Q: Which surface of lysozyme does this 89-residue minibinder cover?

Target sequence: MMRISEKGITLIKEFEGCSLTAYPDPGTGGDPWTIGYGWTHSVDGKPVKPGMMIDEATAERLLNTGLVGYENDVSRLVKVKLTQGQFDALVSFAYNLGARTLSSSTLLRKLNAGDYAGAADEFLRWNKAGGKVLNGLTRRREAERALFLS

Starting binder: MSKKVLQKLLFAVDEILEKAKDEEPDIRELLKIPFHILQRALQRPDVDAEKVLKNVEIVVEPYSKVPKAKEFMKTLKKVFKEVLKKDKD

Structure prediction before any mutation:
């Protein structure tokens, strides 16, 4: 079973915001409350609630725990052999955009057809929100493609 | 309130983040939070833009105590107010 490497975690941390204090869910304005790098589940047996605080080490531990599902999703969806960098890039992609997005993507289709170079280029297409290109998404997709090709 | 307001805010945050990315590491890290919040909110089918904006303010408020962040936080709040005002007009 493949697991994300430190390079992949570093890439995710570079682009994900981290909050050491709990905040309400960005979409609902309430539950589920969020902490760390987007964590919404229990922290050491306690639900995330207003006023909860964690340290950086805990935030990273929660990130590693939260990545397991995405690692499993990538392993389930991909039907070809992957290098470590390819796996890391795909986990980062799924983490940012969702495993469902990866599942239905031309990126995955090309990858599973053995077209690694085409799949790498497909990362670059996922740089929009609301039909407009964002610098932050472009930089993230470029970093993911570079990791995929490394 | 429509997703267009959230899109406009995300575009503004993206521009501010781009200007800060290499020159002020502490501010760059702070700006990732509003970017993340807005990007994730736009991925959802049903989102309350007013609540999302309030959450952005809640999340970034503790960082307003960082001296370098105070002026930047004022700019961010001004941008949010301008975007919200234009959408209602």
């Amino acid at each position: 079973m493949m697991r994300i490497s430190e390079k992949g975690i570093t890439l995710i941390k570079e682009f994900e915001g981290c909050s050491l204090t709990a905040y309400p869910d960005p979409g609902t304005g309430g539950d589920p409350w969020t902490i760390g790098y987007g964590w919404t589940h229990s922290v050491d047996g306690k639900p995330v609630k207003p006023g909860m605080m964690i340290d950086e080490a805990t935030a990273e531990r929660l990130l590693n725990t939260g990545l397991v599902g995405y690692e499993n999703d990538v392993s389930r969806l991909v039907k070809v052999k992957l290098t470590q960098g390819q796996f890391d890039a795909l986990v980062s992609f799924a983490y940012n955009l969702g495993a469902r997005t990866l599942s239905s993507s031309t990126l995955l289709r090309k990858l599973n057809a053995g077209d690694y170079a085409g799949a790498a280029d497909e990362f670059l297409r996922w740089n929009k929100a609301g039909g407009k290109v964002l610098n932050g998404l472009t930089r993230r997709r470029e970093a993911e493609r570079a990791l995929f090709l490394s | 309130m429509s997703k267009k307001v959230l899109q406009k805010l995300l575009f503004a945050v993206d521009e501010i983040l781009e200007k800060a990315k290499d020159e002020e590491p502490d501010i760059r890290e702070l700006l990732k939070i509003p970017f993340h919040i807005l990007q994730r909110a736009l991925q959802r089918p049903d989102v309350d833009a007013e609540k999302v904006l309030k959450n952005v303010e809640i999340v970034v408020e503790p960082y307003s105590k960082v001296p370098k962040a105070k002026e930047f936080m004022k700019t961010l709040k001004k941008v949010f107010k301008e975007v919200l005002k234009k959408d209602k007009d």

A: Its three helices cover the target's loops spanning E16 to G29 and A129 to L134, plus helical stretches around E14, N96 and N135 to R139. Every structure and binding outcome here is computed, and none is measured.

Q: Take F11Q/D14L, in binder helix 1. F11 rests on target K132 and L134, while D14 hydrogen-bonds to target N135 and the backbone of N135 and G136. How is this mutant predicted to fare?

A: Far worse than the start, with no reliable pose. Losing the aromatic contact, the hydrogen bonds or both could be responsible.

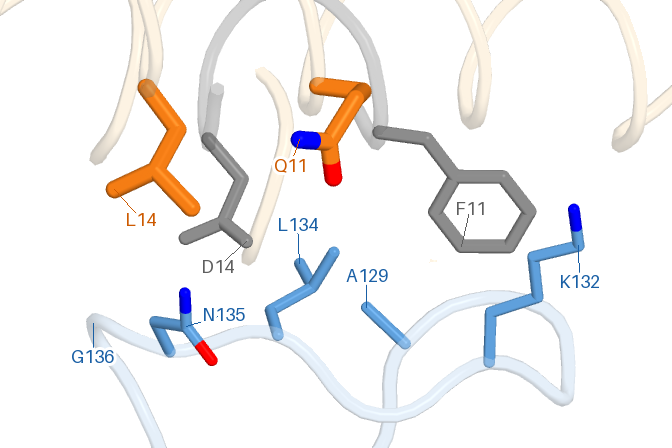
F11Q/D14L near target K132, L134, N135 and G136, with old side chains gray, new ones orange and target residues blue. Only one of the repeated predictions is pictured each time, with dashes for its possible hydrogen bonds; a bond that most other predictions lack is treated as absent in the text.

Q: In helix 2, H36 hydrogen-bonds to target E16. True or false: H36R is predicted to favor binding.

A: False; it comes out about even, so the start remains the current lead. Arginine forms a salt bridge with E16, but nearby target R140 may offset that with its like charge.

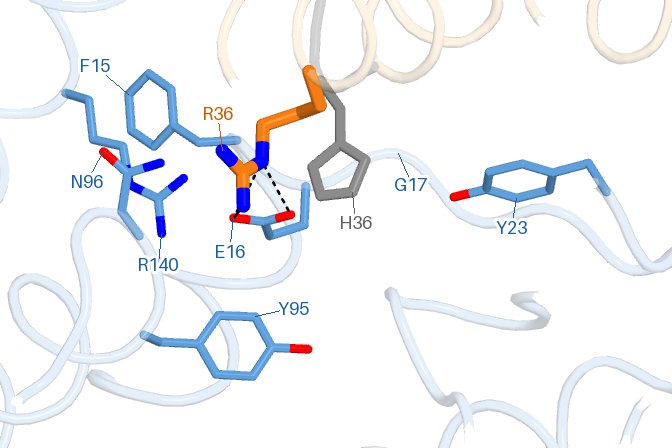
H36R near target E16 and R140.

Q: R44F/V47F/P62E alters binder loops. R44 pairs with target D25, V47 grazes target G27, and P62 makes no lasting contact. Does it make a better predicted binder?

A: No, a far worse one, without a credible pose. The missing salt bridge, added bulk or lost proline rigidity might each contribute.

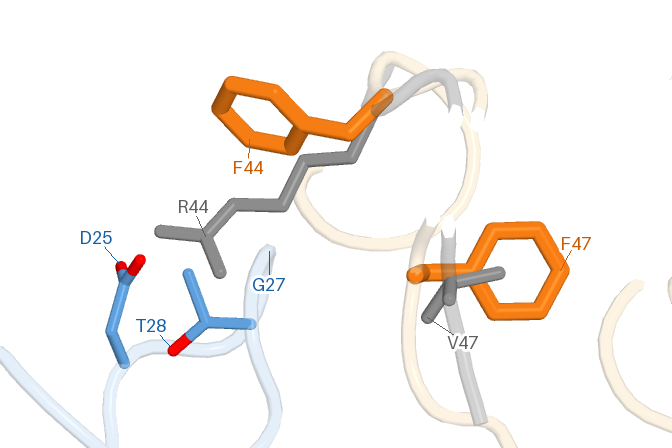
R44F/V47F near target D25, G27 and T28.

Q: K21, in helix 1, has no stable contact with the target. Is the K21Y mutant expected to bind more tightly?

A: Yes, more tightly, and it becomes the current lead. Tyrosine hydrogen-bonds to target E14 and lies against target R139. Its ring and hydroxyl probably suit these neighbors better than a positive lysine does.

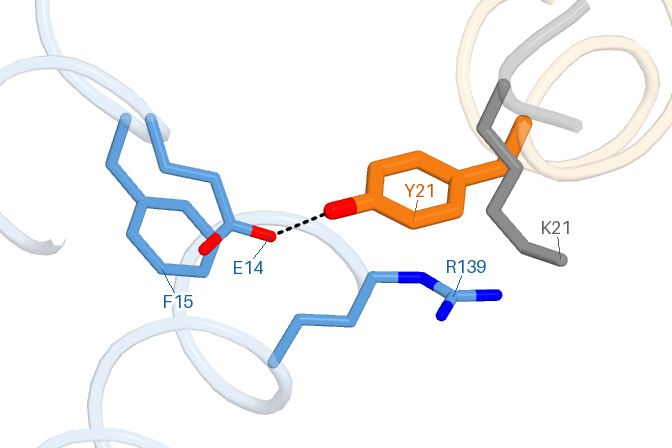
K21Y near target E14, F15 and R139.

Q: Q43, in helix 2, only brushes target N96. Is Q43R predicted to strengthen or weaken binding?

A: To weaken it. Arginine finds no steady partner, and binder Y21 loses its bond to target E14. The longer side chain may unsettle the fit.

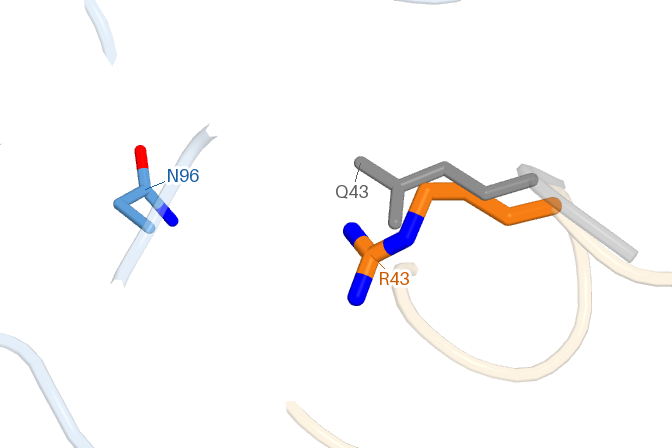
Q43R near target N96.

Q: In helix 2, H36 bonds to target E16 and Q39 to target N96. Is H36R/Q39F a predicted upgrade over the current lead?

A: Yes, and both edits carry forward. R36 pairs with E16 and hydrogen-bonds to target Y23, while F39 nestles against target L97, A129 and L137. H36R alone made no difference earlier, so filling this greasy patch is the likelier cause, though the edits may cooperate.

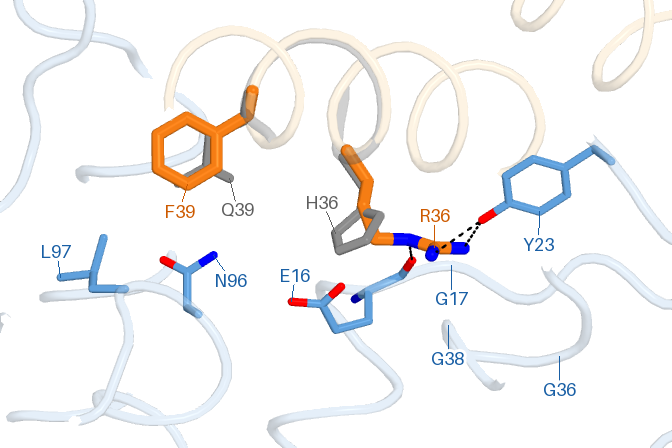
H36R/Q39F near target E16, Y23, N96 and L97.

Q: Consider D14Q/E18K/N55W. D14 holds target N135 and G136, E18 in helix 1 pairs with target R139, and N55 in helix 3 bonds to the target backbone at P24 and D25. How does it fare in the prediction?

A: Far worse; no dependable pose emerges. Lysine facing R139 could be repelled, but the other edits also disturb hydrogen-bonding positions.

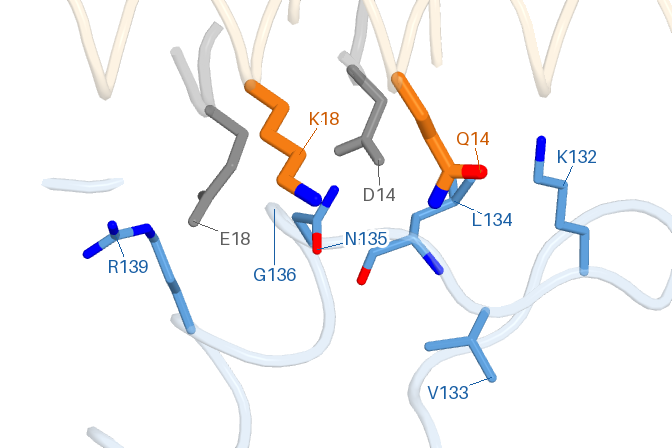
D14Q/E18K near target N135, G136 and R139, with the mutant laid onto the earlier design's pose.

Q: Q7 in helix 1 touches target G130, R40 in helix 2 binds target E16 and the Y95 backbone, and loop residue K65 has no regular partner. True or false: Q7L/R40K/K65D would favor modelled binding.

A: True, and this becomes the current lead. L7 covers target A129 and G130. K40 gives up the E16 salt bridge but bonds to the backbone of both Y95 and N96, while D65 stays unengaged. Extra nonpolar contact and better backbone bonding are plausible reasons, though no edit is isolated.

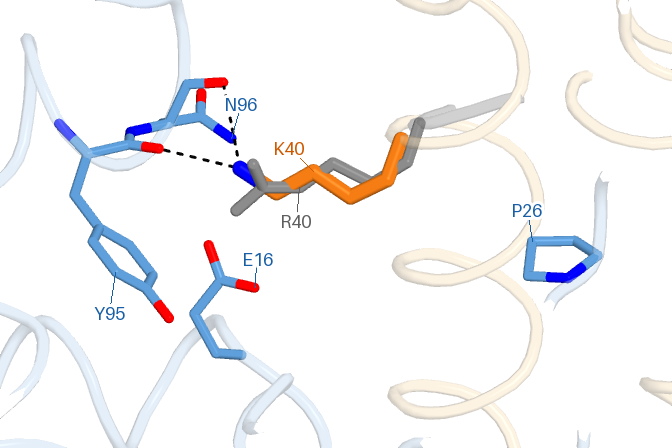
R40K near target E16, Y95 and N96.

Q: F35Q/F35's helix 2 neighbors come next, as F35Q/R36Y/Q43T. F35 lies on target L134 and G136, R36 binds target E16 and Y23, and Q43 now bonds to the target's N96 backbone. Does this make a better predicted binder?

A: No, a worse one. Q35 and Y36 only skim the target, T43 loses touch, and binder K40 loses its backbone bonds. The cost is probably shared among lost nonpolar and polar contacts.

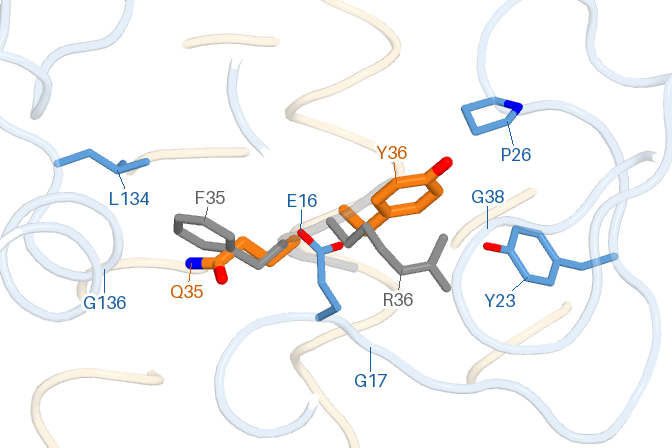
F35Q/R36Y near target E16, Y23, L134 and G136.

Q: D14K changes only the aspartate bonded to target N135 and G136. Is tighter binding expected?

A: No, far weaker, with no trustworthy pose. A short, negative side chain seems well suited to accepting hydrogen bonds at the start of this target helix, which lysine cannot do.

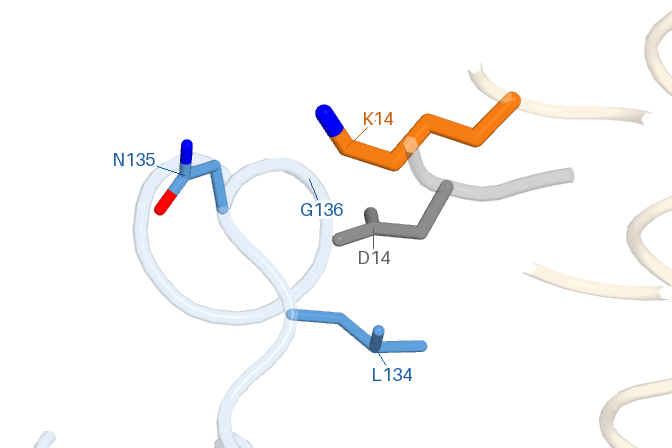
D14K near target L134, N135 and G136.

Q: In helix 2, K32 forms a salt bridge and backbone bond with target E14, and R36 binds target E16 and Y23. I58, in helix 3, touches target P24. Is K32G/R36K/I58V predicted to strengthen or weaken binding?

A: To weaken it greatly. G32 and V58 lose their contacts, while K36 keeps the E16 bridge and trades Y23 for the target's Y37 backbone. Losing the hold on E14 may matter, and glycine could also loosen the helix.

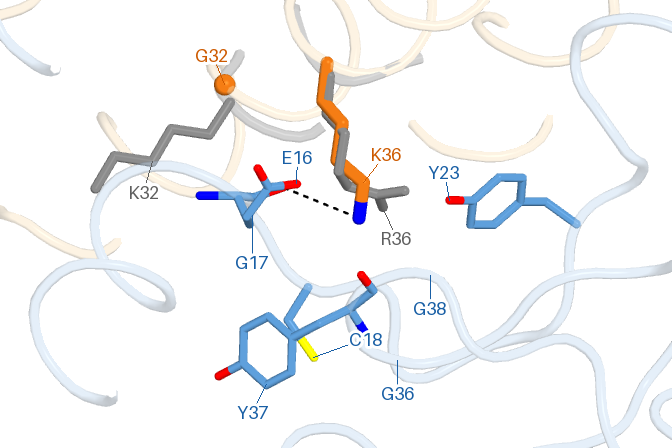
K32G/R36K near target E16, Y23 and Y37.

Q: F39 sits against target L97 and L137. Is F39L an upgrade in predicted binding?

A: No, a downgrade. Leucine reaches L137 but misses L97, and binder Q43 loses its backbone bond. The larger ring apparently spans this patch better.

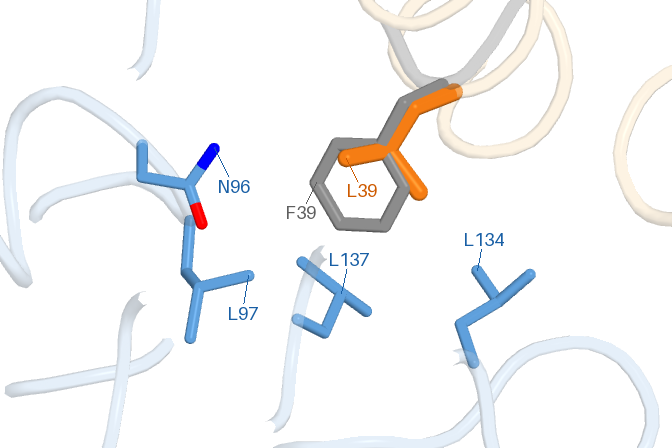
F39L near target L97 and L137.

Q: Q43 bonds to the target's N96 backbone. How is Q43L expected to fare against the current lead?

A: Worse. Leucine merely grazes N96, and its inability to hydrogen-bond is the likely cost.

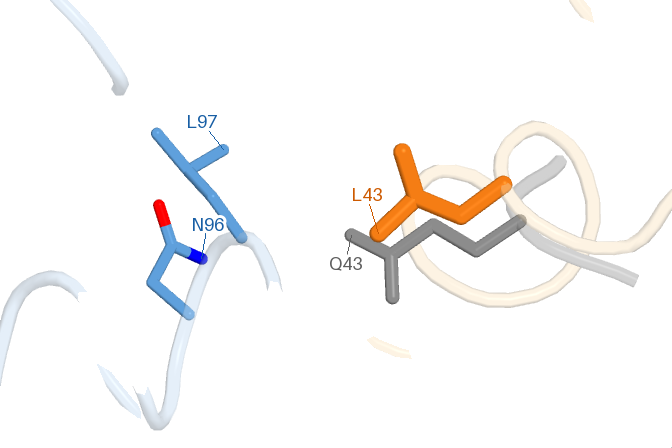
Q43L near target N96 and L97.

Q: D14 bonds to target N135 and G136, F35 covers target L134 and G136, and I37 in helix 2 touches target Y23. True or false: D14S/F35I/I37D is predicted to favor binding.

A: False; it strongly disfavors it. The binder adopts a different pose, with S14 at target P24 and G29, I35 on target P26, and D37 unengaged. Together the edits probably remove too much of what holds the original arrangement.

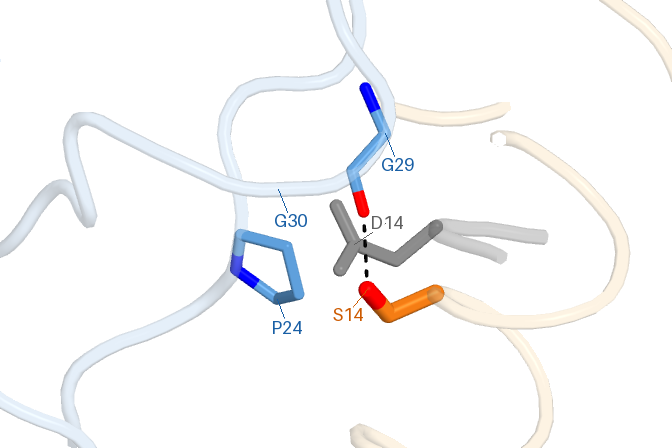
D14S near target P24, G29 and G30, with the old binder laid onto the new pose.

Q: F11 touches target A129 and K132 through L134. In helix 3, K51 touches target G29, and N55 meets target Y23 and bonds to the P24 backbone. Does F11M/K51I/N55D make a better predicted binder?

A: No, it is about the same, and the current lead stays. M11 keeps only K132, D55 stays in contact without its hydrogen bond, and I51 adds target P26. These positions may be tolerant, or gains may offset losses.

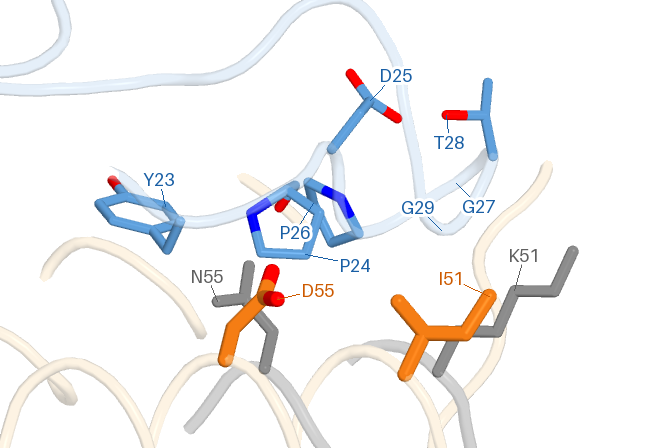
K51I/N55D near target Y23, P24, P26 and G29.

Q: Neither E29 in binder helix 2 nor loop residue P62 keeps hold of the target. Is E29N/P62N expected to bind more tightly?

A: No, less tightly. N29 skims target E16 to C18, N62 brushes target T21, and binder F35 slips off target G136. These small shifts do not clearly explain the result.

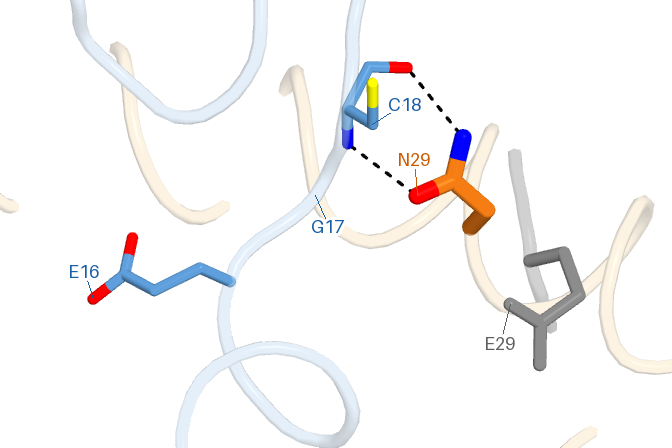
E29N near target E16, G17 and C18.

Q: Q43 bonds to the target's N96 backbone, and V52 in helix 3 touches target P26. Is Q43R/V52A predicted to strengthen or weaken binding?

A: To weaken it. A52 hardly reaches P26, while R43 bonds to target T101 and the L97 backbone. Those new bonds bring no net gain, and arginine's earlier loss here suggests that glutamine fits better.

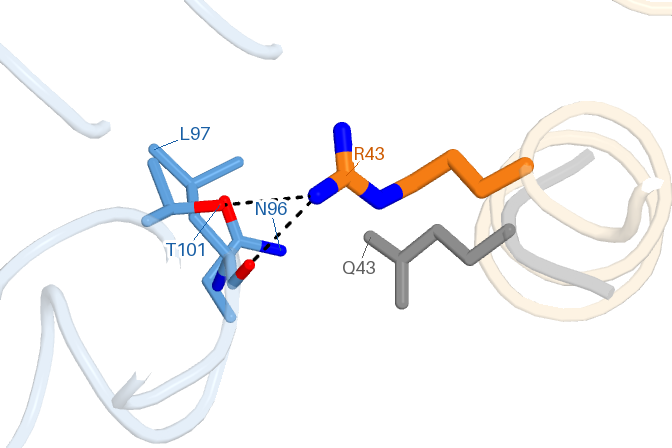
Q43R near target N96, L97 and T101.

Q: L10 in helix 1 touches target L134, and R44 pairs with target D25. Is L10I/R44I a predicted upgrade?

A: No, a sideways move, so it is not kept. I10 retains L134, while I44 loses the salt bridge and just brushes target G27. That bridge appears dispensable, perhaps helped by new contacts from binder I33 and I37.

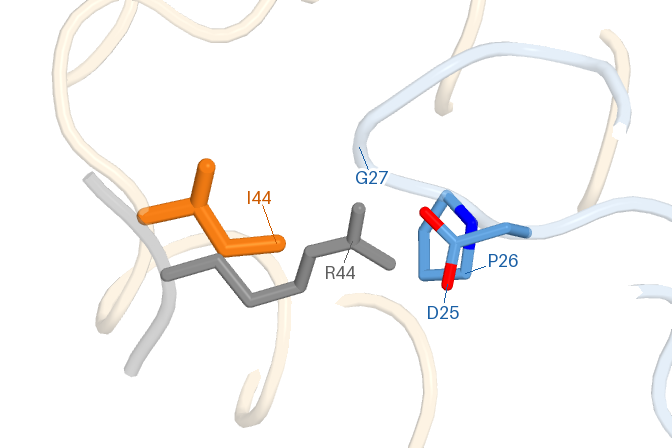
R44I near target D25, P26 and G27.

Q: E18 touches target N135 and pairs with target R139, and V52 rests on target P26. How does E18D/V52A fare in the prediction?

A: About equally, leaving the current lead in place. D18 keeps the salt bridge and bonds to N135, whose side-chain bond to binder D14 is lost. A52 again barely reaches P26. Either acid seems to serve, and the tolerance of V52A here points toward Q43R as the earlier pair's problem.

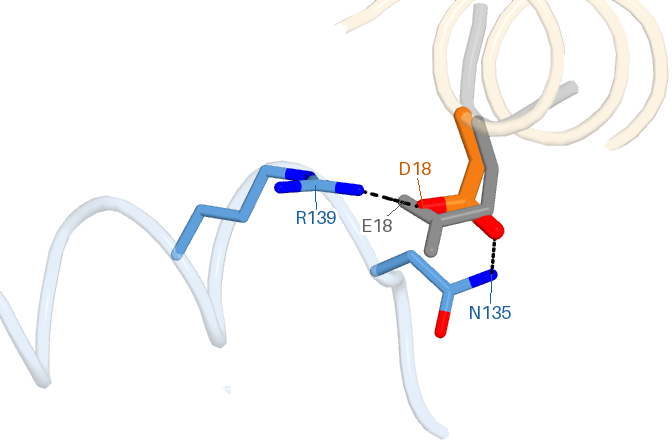
E18D near target N135 and R139.

Q: Which design is best overall?

A: The one carrying Q7L/K21Y/H36R/Q39F/R40K/K65D. Its predicted binding is far better than the start's, and its modelled interface is confident.

Final sequence: MSKKVLLKLLFAVDEILEKAYDEEPDIRELLKIPFRILFKALQRPDVDAEKVLKNVEIVVEPYSDVPKAKEFMKTLKKVFKEVLKKDKD

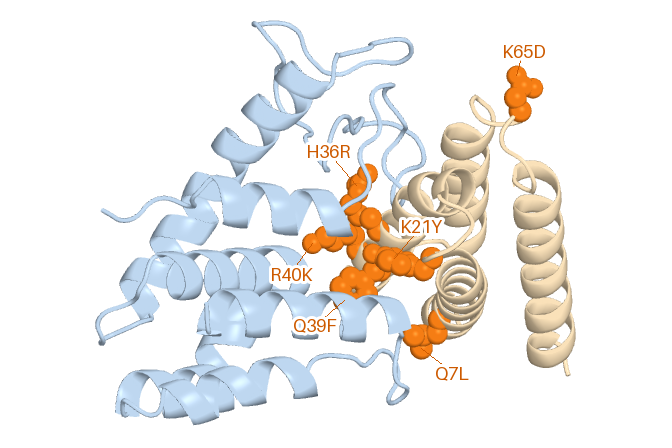
The final complex, with the target pale blue, the binder pale orange and side chains that differ from the start as orange spheres.

Q: What does this target want from a binder?

A: The predictions favor aspartate at binder position 14, bonded to target N135 and G136. Every mutant replacing it does far worse, although only lysine is tried alone. They also favor tyrosine at 21 against target E14 and R139, phenylalanine at 39 across target L97 and L137, and glutamine at 43 for the target's N96 backbone.

Evidence from combined edits is less certain. It supports an acid at binder position 18 facing target R139, positive side chains at 32 and 36 facing target E14 and E16, phenylalanine at 35 on target L134, leucine at 7, and lysine at 40. Binder positions 10, 11, 44, 51, 52 and 55 accept some substitutions with little predicted change.

The predictions argue against replacing D14, shrinking F39, or putting arginine or leucine at 43. A new salt bridge or hydrogen bond does not by itself ensure better modelled binding.